A histidine on a helix of the target, a mycobacterial pyridoxamine 5'-phosphate oxidase family protein, marks the site this nanobody covers, along with a nearby loop bearing a proline and an aspartate. Every structure and every shift in binding described here is computed, and none has been measured.

Target sequence: MVRALLDVEITELLQADTVARLATIDPDGYPHVTPIWFLWTADAFHFTSYRDRPHLDRIHADPRVGLVIDIEDELRADGERPNRQVRVTGDAVLTPDTDYLWTDRIRAKYLGAAGDRPRNRERILITVRPREIVAVASV

Starting nanobody: DVQLQESGGGLVQAGGSLRLSCAASGSTSGIKMMGWWRQAPGKEREFVARINRRGSTLLADSVKGRFTISIDSAENTLALQMNRLKPEDTAVYYCFAYVDRVYWGQGTQVTVSS

Co-folded model of the target and the binder:
């Protein structure tokens, strides 16, 4: 069975420290899926990566992306374990993550602090404003 | 490695047309895809169009119906025909080629006056 998520459930899911799965398209039309941390703010999904990651080259050649964020719920008395999920399609925009500003914000979400990692490599911000969002609980 | 050289930029009135070219040289046999991004003053780069080896194209929504991308495989030359140009099309246009990674050209300026 599938039901729509309430707005509060969508907010809760997008604020959770679950890992997003980001899909990118290669030149032959095959999807590639990368586990990646995200931040939802300002009506967009934000991700960061080092400049030389293959998914960035794929986005440069074809900016259409997909992503999913999900959580498994607790086992219910009826024997079902719902999965709450947000599925998104959109076009990615790539910009420098100047001073690791977005990397720090994302790390704070997942780790509680930005950390003190070396900043000697360029990181790229991936911004996805949704074309379509589907938010459901499914069993 | 692949080297890319853009040409055909310039100044044009709104409603006018320009044709950009991008010549690829070097190790060109491995090129899987070519295309264009652009960067307007004070803005981030944005995708414009790409074409793969089979001739399949993708254009950004903002240019669909106005721009056409093509490749002359005999000359290894990518072209972008830009029609009904608008002031918001003003940007530096960068050619790219995808081999094992993306290679970029130096860019060519397009200025559309109102």
């Amino acid at each position: 069975m599938v039901r729509a998520l309430l707005d509060v459930e969508i907010t809760e899911l997008l604020q959770a420290d679950t890992v997003a799965r980001l899909a990118t398209i290669d030149p032959d039309g095959y999807p590639h899926v990368t586990p990646i941390w995200f931040l939802w703010t300002a009506d967009a999904f934000h991700f960061t990566s080092y400049r030389d990651r293959p998914h960035l080259d794929r986005i440069h050649a074809d900016p259409r992306v997909g992503l999913v964020i999900d959580i498994e719920d607790e086992l219910r008395a009826d024997g079902e374990r719902p999965n709450r999920q947000v599925r998104v399609t959109g076009d990615a925009v790539l910009t420098p993550d100047t001073d690791y500003l977005w990397t720090d914000r994302i790390r704070a979400k997942y780790l509680g602090a930005a950390g003190d990692r070396p900043r000697n490599r360029e990181r790229i911000l991936i911004t996805v404003r949704p074309r379509e969002i589907v938010a459901v609980a499914s069993v | 490695d692949v080297q890319l050289q853009e040409s055909g930029g310039g100044l044009v009135q709104a409603g006018g047309s320009l044709r950009l070219s991008c010549a690829a040289s070097g190790s060109t046999s491995g090129i899987k895809m070519m295309g264009w991004w652009r960067q307007a003053p004070g803005k981030e780069r944005e995708f414009v169009a790409r074409i793969n080896r089979r001739g399949s194209t993708l254009l950004a929504d903002s240019v669909k119906g106005r721009f056409t991308i093509s490749i002359d495989s005999a000359e290894n030359t990518l072209a972008l025909q830009m029609n009904r140009l608008k002031p918001e099309d003003t940007a530096v246009y960068y050619c790219f080629a995808y081999v094992d990674r993306v290679y970029w050209g130096q860019g060519t300026q397009v200025t559309v006056s109102s």

Numbering runs sequentially along each chain, without an antibody scheme. At the outset, the binder's framework residues W37 and W104 lie against that histidine, target H60. CDR1 covers target P27, CDR2 faces target D62 and R64, and CDR3 runs along the helix at target D57 and A61. Each variant is compared with the parent sequence, meaning the best design so far.

We begin with R50P in CDR2, where the arginine forms a salt bridge with target D62 while sitting near the like charge of target R64. Within the binder, this change greatly decreases predicted affinity for the target. The variant cannot be placed reliably. Proline gives up the salt bridge and a backbone NH, so it probably harms both the contact and the strand beneath it.

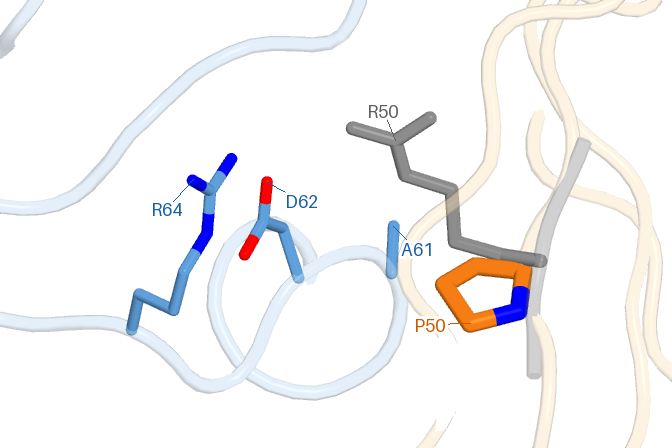
R50P laid onto the parent's pose near target A61, D62 and R64, with the old side chain gray, the new one orange and target residues blue. These views use one predicted model apiece and draw its polar contacts as dashes; some don't hold up in repeat predictions, and the text doesn't count them.

L58I alters a CDR2 leucine that rests against target R64. Predicted binding for this variant shows a loss relative to the parent sequence, and its position on the target becomes uncertain. The two residues are isomers, so shape is the likely issue: isoleucine branches right next to the backbone.

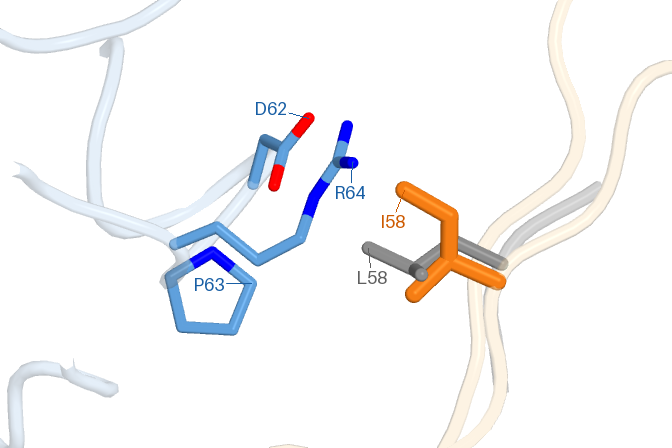
L58I beside target D62, P63 and R64.

The next variant combines S56D, at a CDR2 serine with no lasting target contact, and Y98L, at a CDR3 tyrosine lying against target P27, D57 and A61. The binder's modelled grip is thereby tightened. L98 keeps P27 and A61 but leaves D57, binder D56 has no stable partner, and binder R54 gains a salt bridge to target D28. Leucine may fit better between loop and helix, or the aspartate may help orient CDR2, but the effects cannot be separated. Both changes enter the parent sequence.

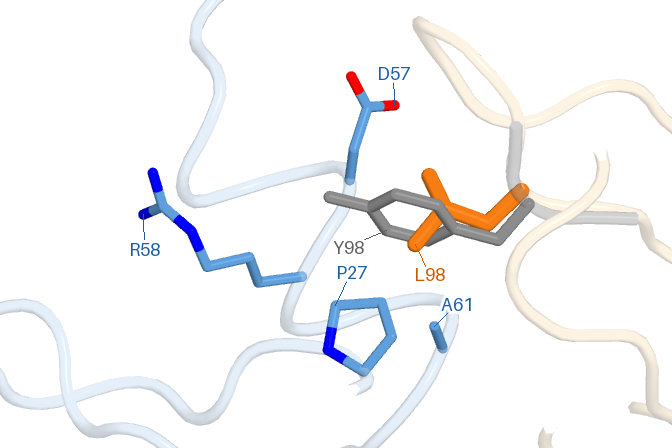
Y98L among target P27, D57, R58 and A61.

R101Y replaces a CDR3 arginine that only grazes target D57. It renders the binder less potent in the prediction. Tyrosine grazes D57 too, so contacts do not explain the loss, though a positive charge near that aspartate could help at a distance.

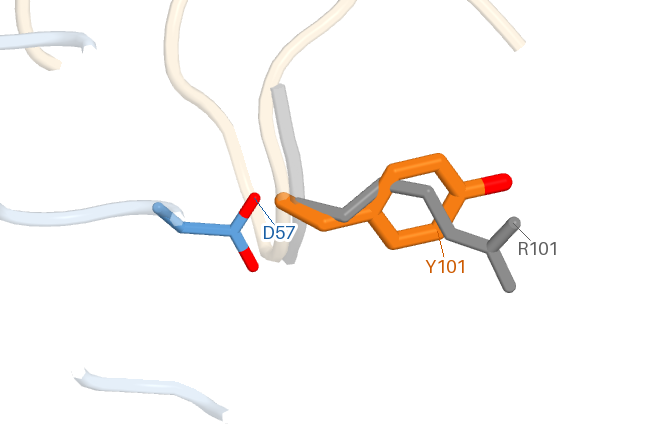
R101Y near target D57.

N52Y and L98P come together, at a CDR2 asparagine that brushes target P27 and at the leucine against target P27 and A61. The pair is expected to weaken binding severely. No dependable binding mode emerges. Tyrosine might crowd the target loop and proline might distort CDR3, and either could be enough.

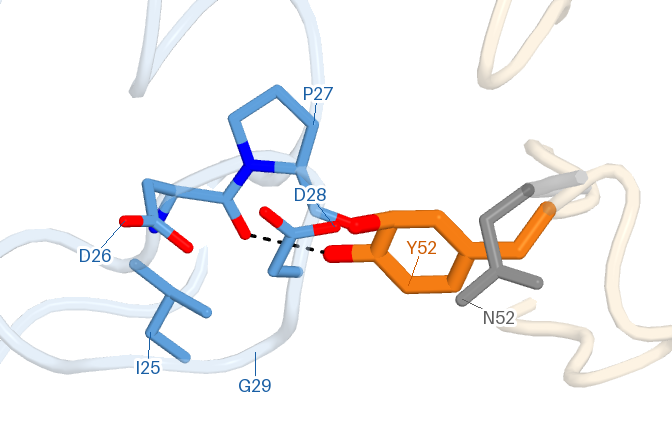
N52Y beside the target stretch I25, D26, P27, D28 and G29.

In CDR1, M33A shortens a methionine touching target P27 and A61, while M34S replaces one with no persistent target contact. For this variant, the computed affinity improves greatly. A33 touches only P27, S34 stays off the target, and binder L98 also leaves A61. Meanwhile binder R50 now lies against target A61 and hydrogen bonds to its backbone, and binder R54 settles against target D28. Removing bulk plausibly lets CDR2 seat more closely, though neither change can be credited alone. Both are carried forward.

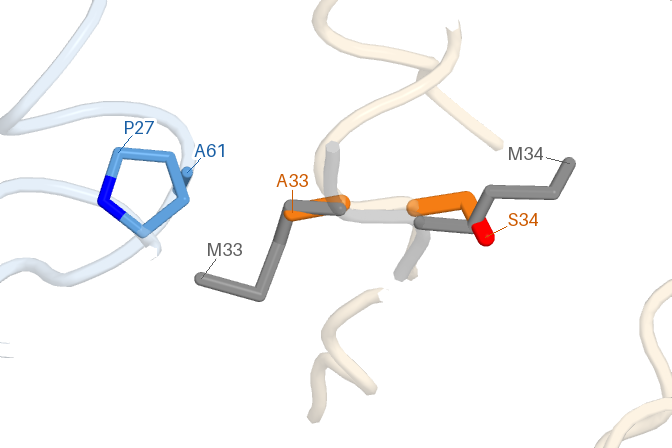
M33A and M34S with target P27 and A61.

N52T changes an asparagine that, in this parent, hydrogen bonds to the backbone of target P27. The change increases the binder's predicted affinity. Threonine trades the hydrogen bond for packing against the proline. Its methyl group probably suits that nonpolar ring, and an exposed hydrogen bond may be worth little when water can supply one. T52 joins the parent sequence.

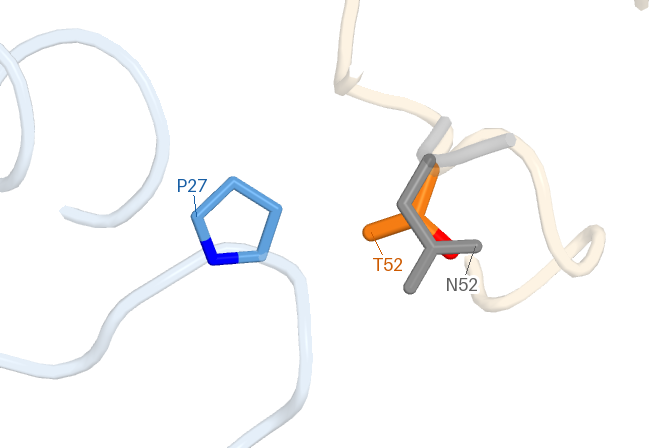
N52T next to target P27.

L58I returns, now with R101N. Here the leucine lies across target D62 and R64, and the arginine skims target D57. The computed result is a loss against the parent sequence. I58 retains only R64, N101 remains marginal, and binder R54 no longer nestles against target D28. This agrees with the earlier result for isoleucine, although the charge lost at 101 may contribute.

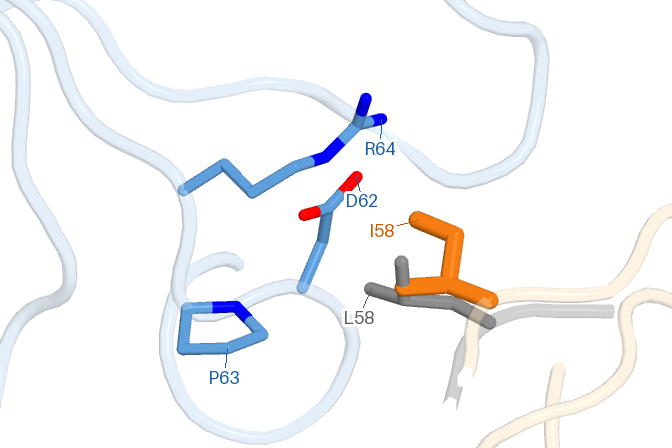
L58I in this parent, with target D62, P63 and R64.

The binder is next altered by L98I and R101K, at the leucine now bridging target P27 and D57 and the arginine at the fringe of D57. Its predicted hold is loosened considerably. I98 loses P27 and makes only glancing contact with target D57, H60 and A61, while K101 stays peripheral. Binder V102 also loses its packing on D57, as does binder R54 on target D28. Since lysine preserves the charge, suspicion falls on the isoleucine, but this pair cannot settle it.

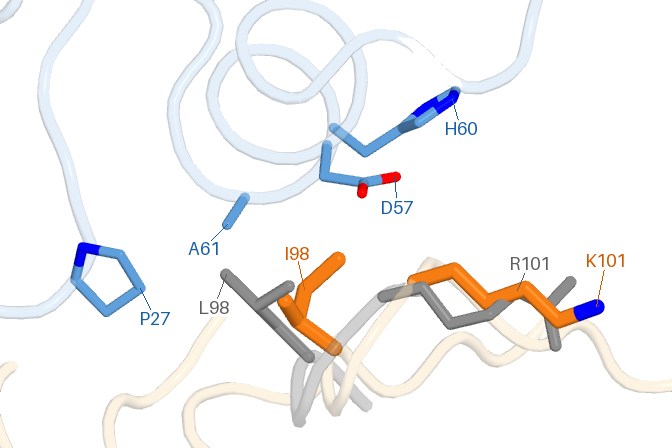
L98I and R101K with target P27, D57, H60 and A61.

L58W and R101Y put aromatic rings in place of the leucine on target D62 and R64 and the arginine near target D57. Together they render the binder much less potent in the model. W58 touches R64 but not D62, Y101 hardly reaches D57, and binder R54 again lifts from its close fit on target D28. R101Y was already unfavorable in an earlier parent, and the bulky indole may add to the cost.

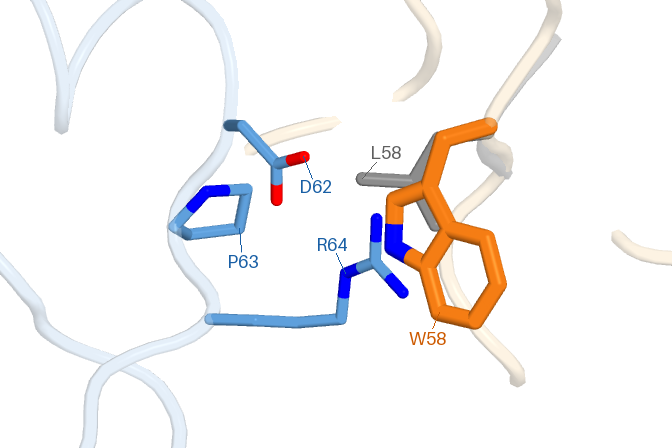
L58W beside target D62, P63 and R64.

K32E reverses the charge of a CDR1 lysine resting on target P27, and R54H replaces the arginine that lies against target D28 and pairs with its charge. These changes are expected to leave binding about as it is. E32 still rests on P27, suggesting that this contact relies on the side chain's carbon atoms, and H54 hydrogen bonds to D28. Both positions seem tolerant, unless opposing effects cancel. The parent sequence is retained.

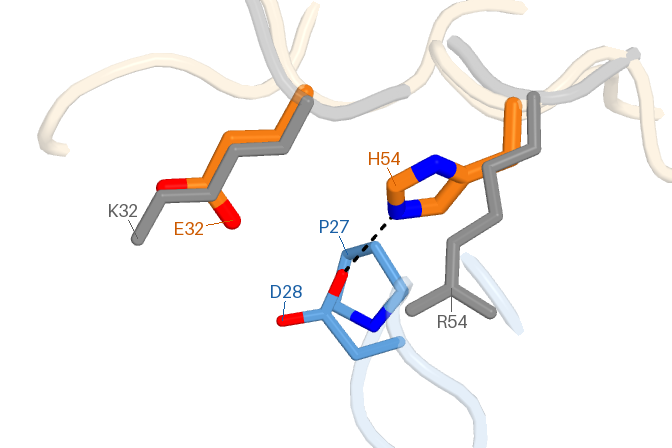
R54H and K32E with target P27 and D28.

R54S and F96S shrink the arginine paired with target D28 and a CDR3 phenylalanine that covers target H60 and A61. The predicted affinity declines steeply, and the complex has no well-defined arrangement. Given the apparent latitude at 54, losing the ring over the helix is the likelier cause, though serine may also be too short to reach D28.

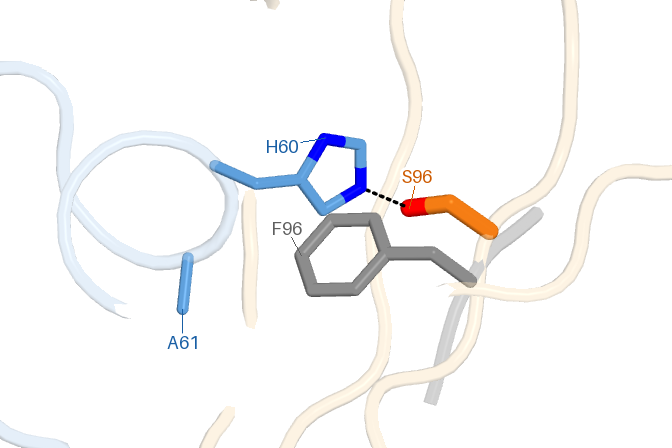
F96S facing target H60 and A61.

L58Y changes only the leucine spanning target D62 and R64. It decreases the binder's modelled affinity. Tyrosine keeps R64 but exchanges D62 for target P63, and binder R54 loses its packing against target D28. Isoleucine and tryptophan also miss D62 in this parent, so leucine's shape seems the best match for this patch.

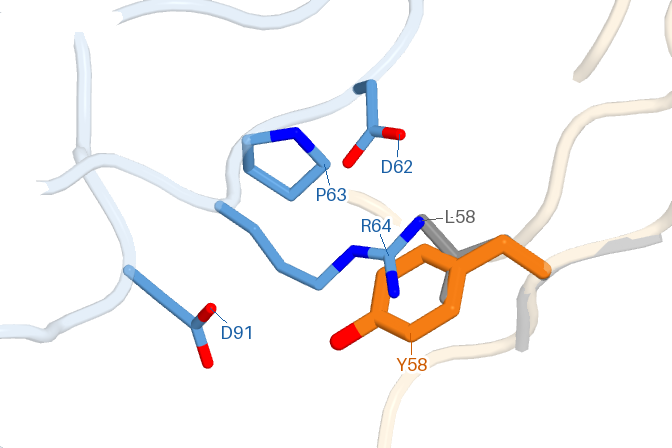
L58Y among target D62, P63, R64 and D91.

T52D replaces the threonine on target P27, and L98Y restores tyrosine where leucine meets target P27 and D57. The prediction is a large loss relative to the parent sequence. Y98 reaches widely, to target P27, D57, R58 and A61, but binder D52 scarcely meets P27 and binder A33 loses it. A carboxylate is a poor partner for a proline ring, particularly with target D28 next door, and the tyrosine may wedge CDR1 away. Either way, a broader footprint at one position does not ensure a better design.

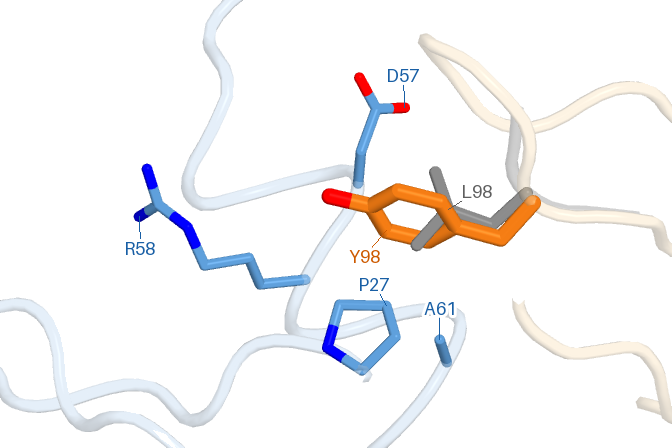
L98Y among target P27, D57, R58 and A61.

L58R and L98E introduce charges at the leucine on target D62 and R64 and the leucine on target P27 and D57. The computed grip is loosened sharply, and the binder finds no convincing placement. Each new residue would face a like charge, the arginine at target R64 and the glutamate at target D57, so repulsion probably compounds the loss of nonpolar packing.

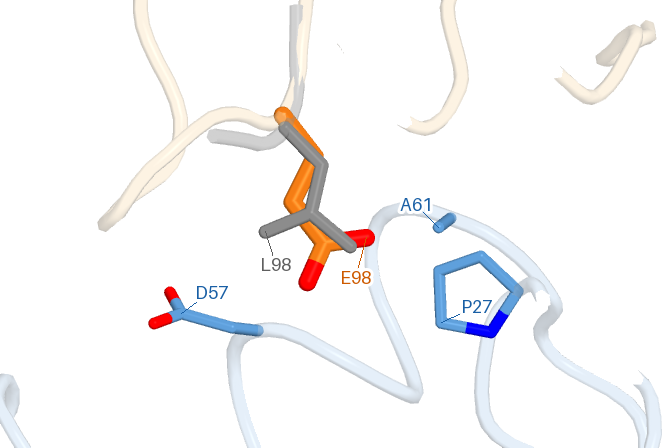
L98E near target P27, D57 and A61.

L98I by itself replaces the leucine between target P27 and D57. It renders the binder far less potent by prediction. Isoleucine contacts target D57 and A61 but misses P27, and binder R54 loses its snug contact with target D28. This change alone could therefore account for the earlier loss with R101K. Branching near the backbone probably keeps the side chain from spanning helix and loop.

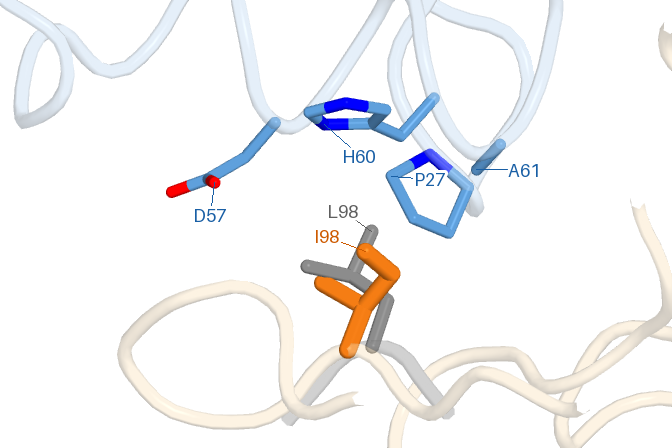
L98I alone, with target P27, D57, H60 and A61.

The best design overall carries M33A, M34S, N52T, S56D and Y98L. It is predicted to bind far better than the starting nanobody, with a confidently modelled interface.

Final sequence: DVQLQESGGGLVQAGGSLRLSCAASGSTSGIKASGWWRQAPGKEREFVARITRRGDTLLADSVKGRFTISIDSAENTLALQMNRLKPEDTAVYYCFALVDRVYWGQGTQVTVSS

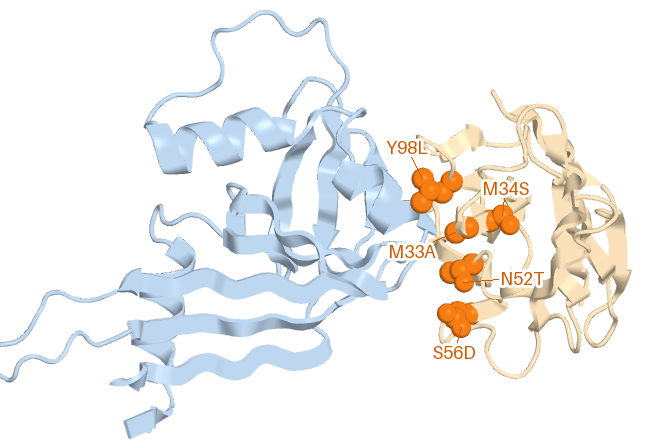
The final complex, with the target pale blue, the binder pale orange and side chains that differ from the start as orange spheres.

The predictions favor a binder that holds the target's helix and its P27 loop together. At target H60, the interface rests on binder W37, F96, V102 and W104, with backbone hydrogen bonds from W37 to H60 and V102 to target D57, although of these only F96 was varied. Around target P27, compact side chains are favored: alanine at binder 33 (tested with serine at 34), threonine at 52 and leucine at 98. Leucine is also preferred at 58, across target D62 and R64.

Positive charge suits the target's aspartates, with binder R50 at D62, R53 and R54 at D28, and R101 loosely near D57. The untested framework contacts, binder E44 at target V93 and T95, F47 at target P63 and D61 at target R131, complete the surface. There appears to be some freedom at binder 32 and 54. The predictions argue against proline at 50, isoleucine at 58 or 98, and tyrosine at 58 or 101. Less directly, from paired changes, they discourage bulk or negative charge at 52, a small residue at 96, proline or tyrosine at 98, and like charges facing target D57 or R64.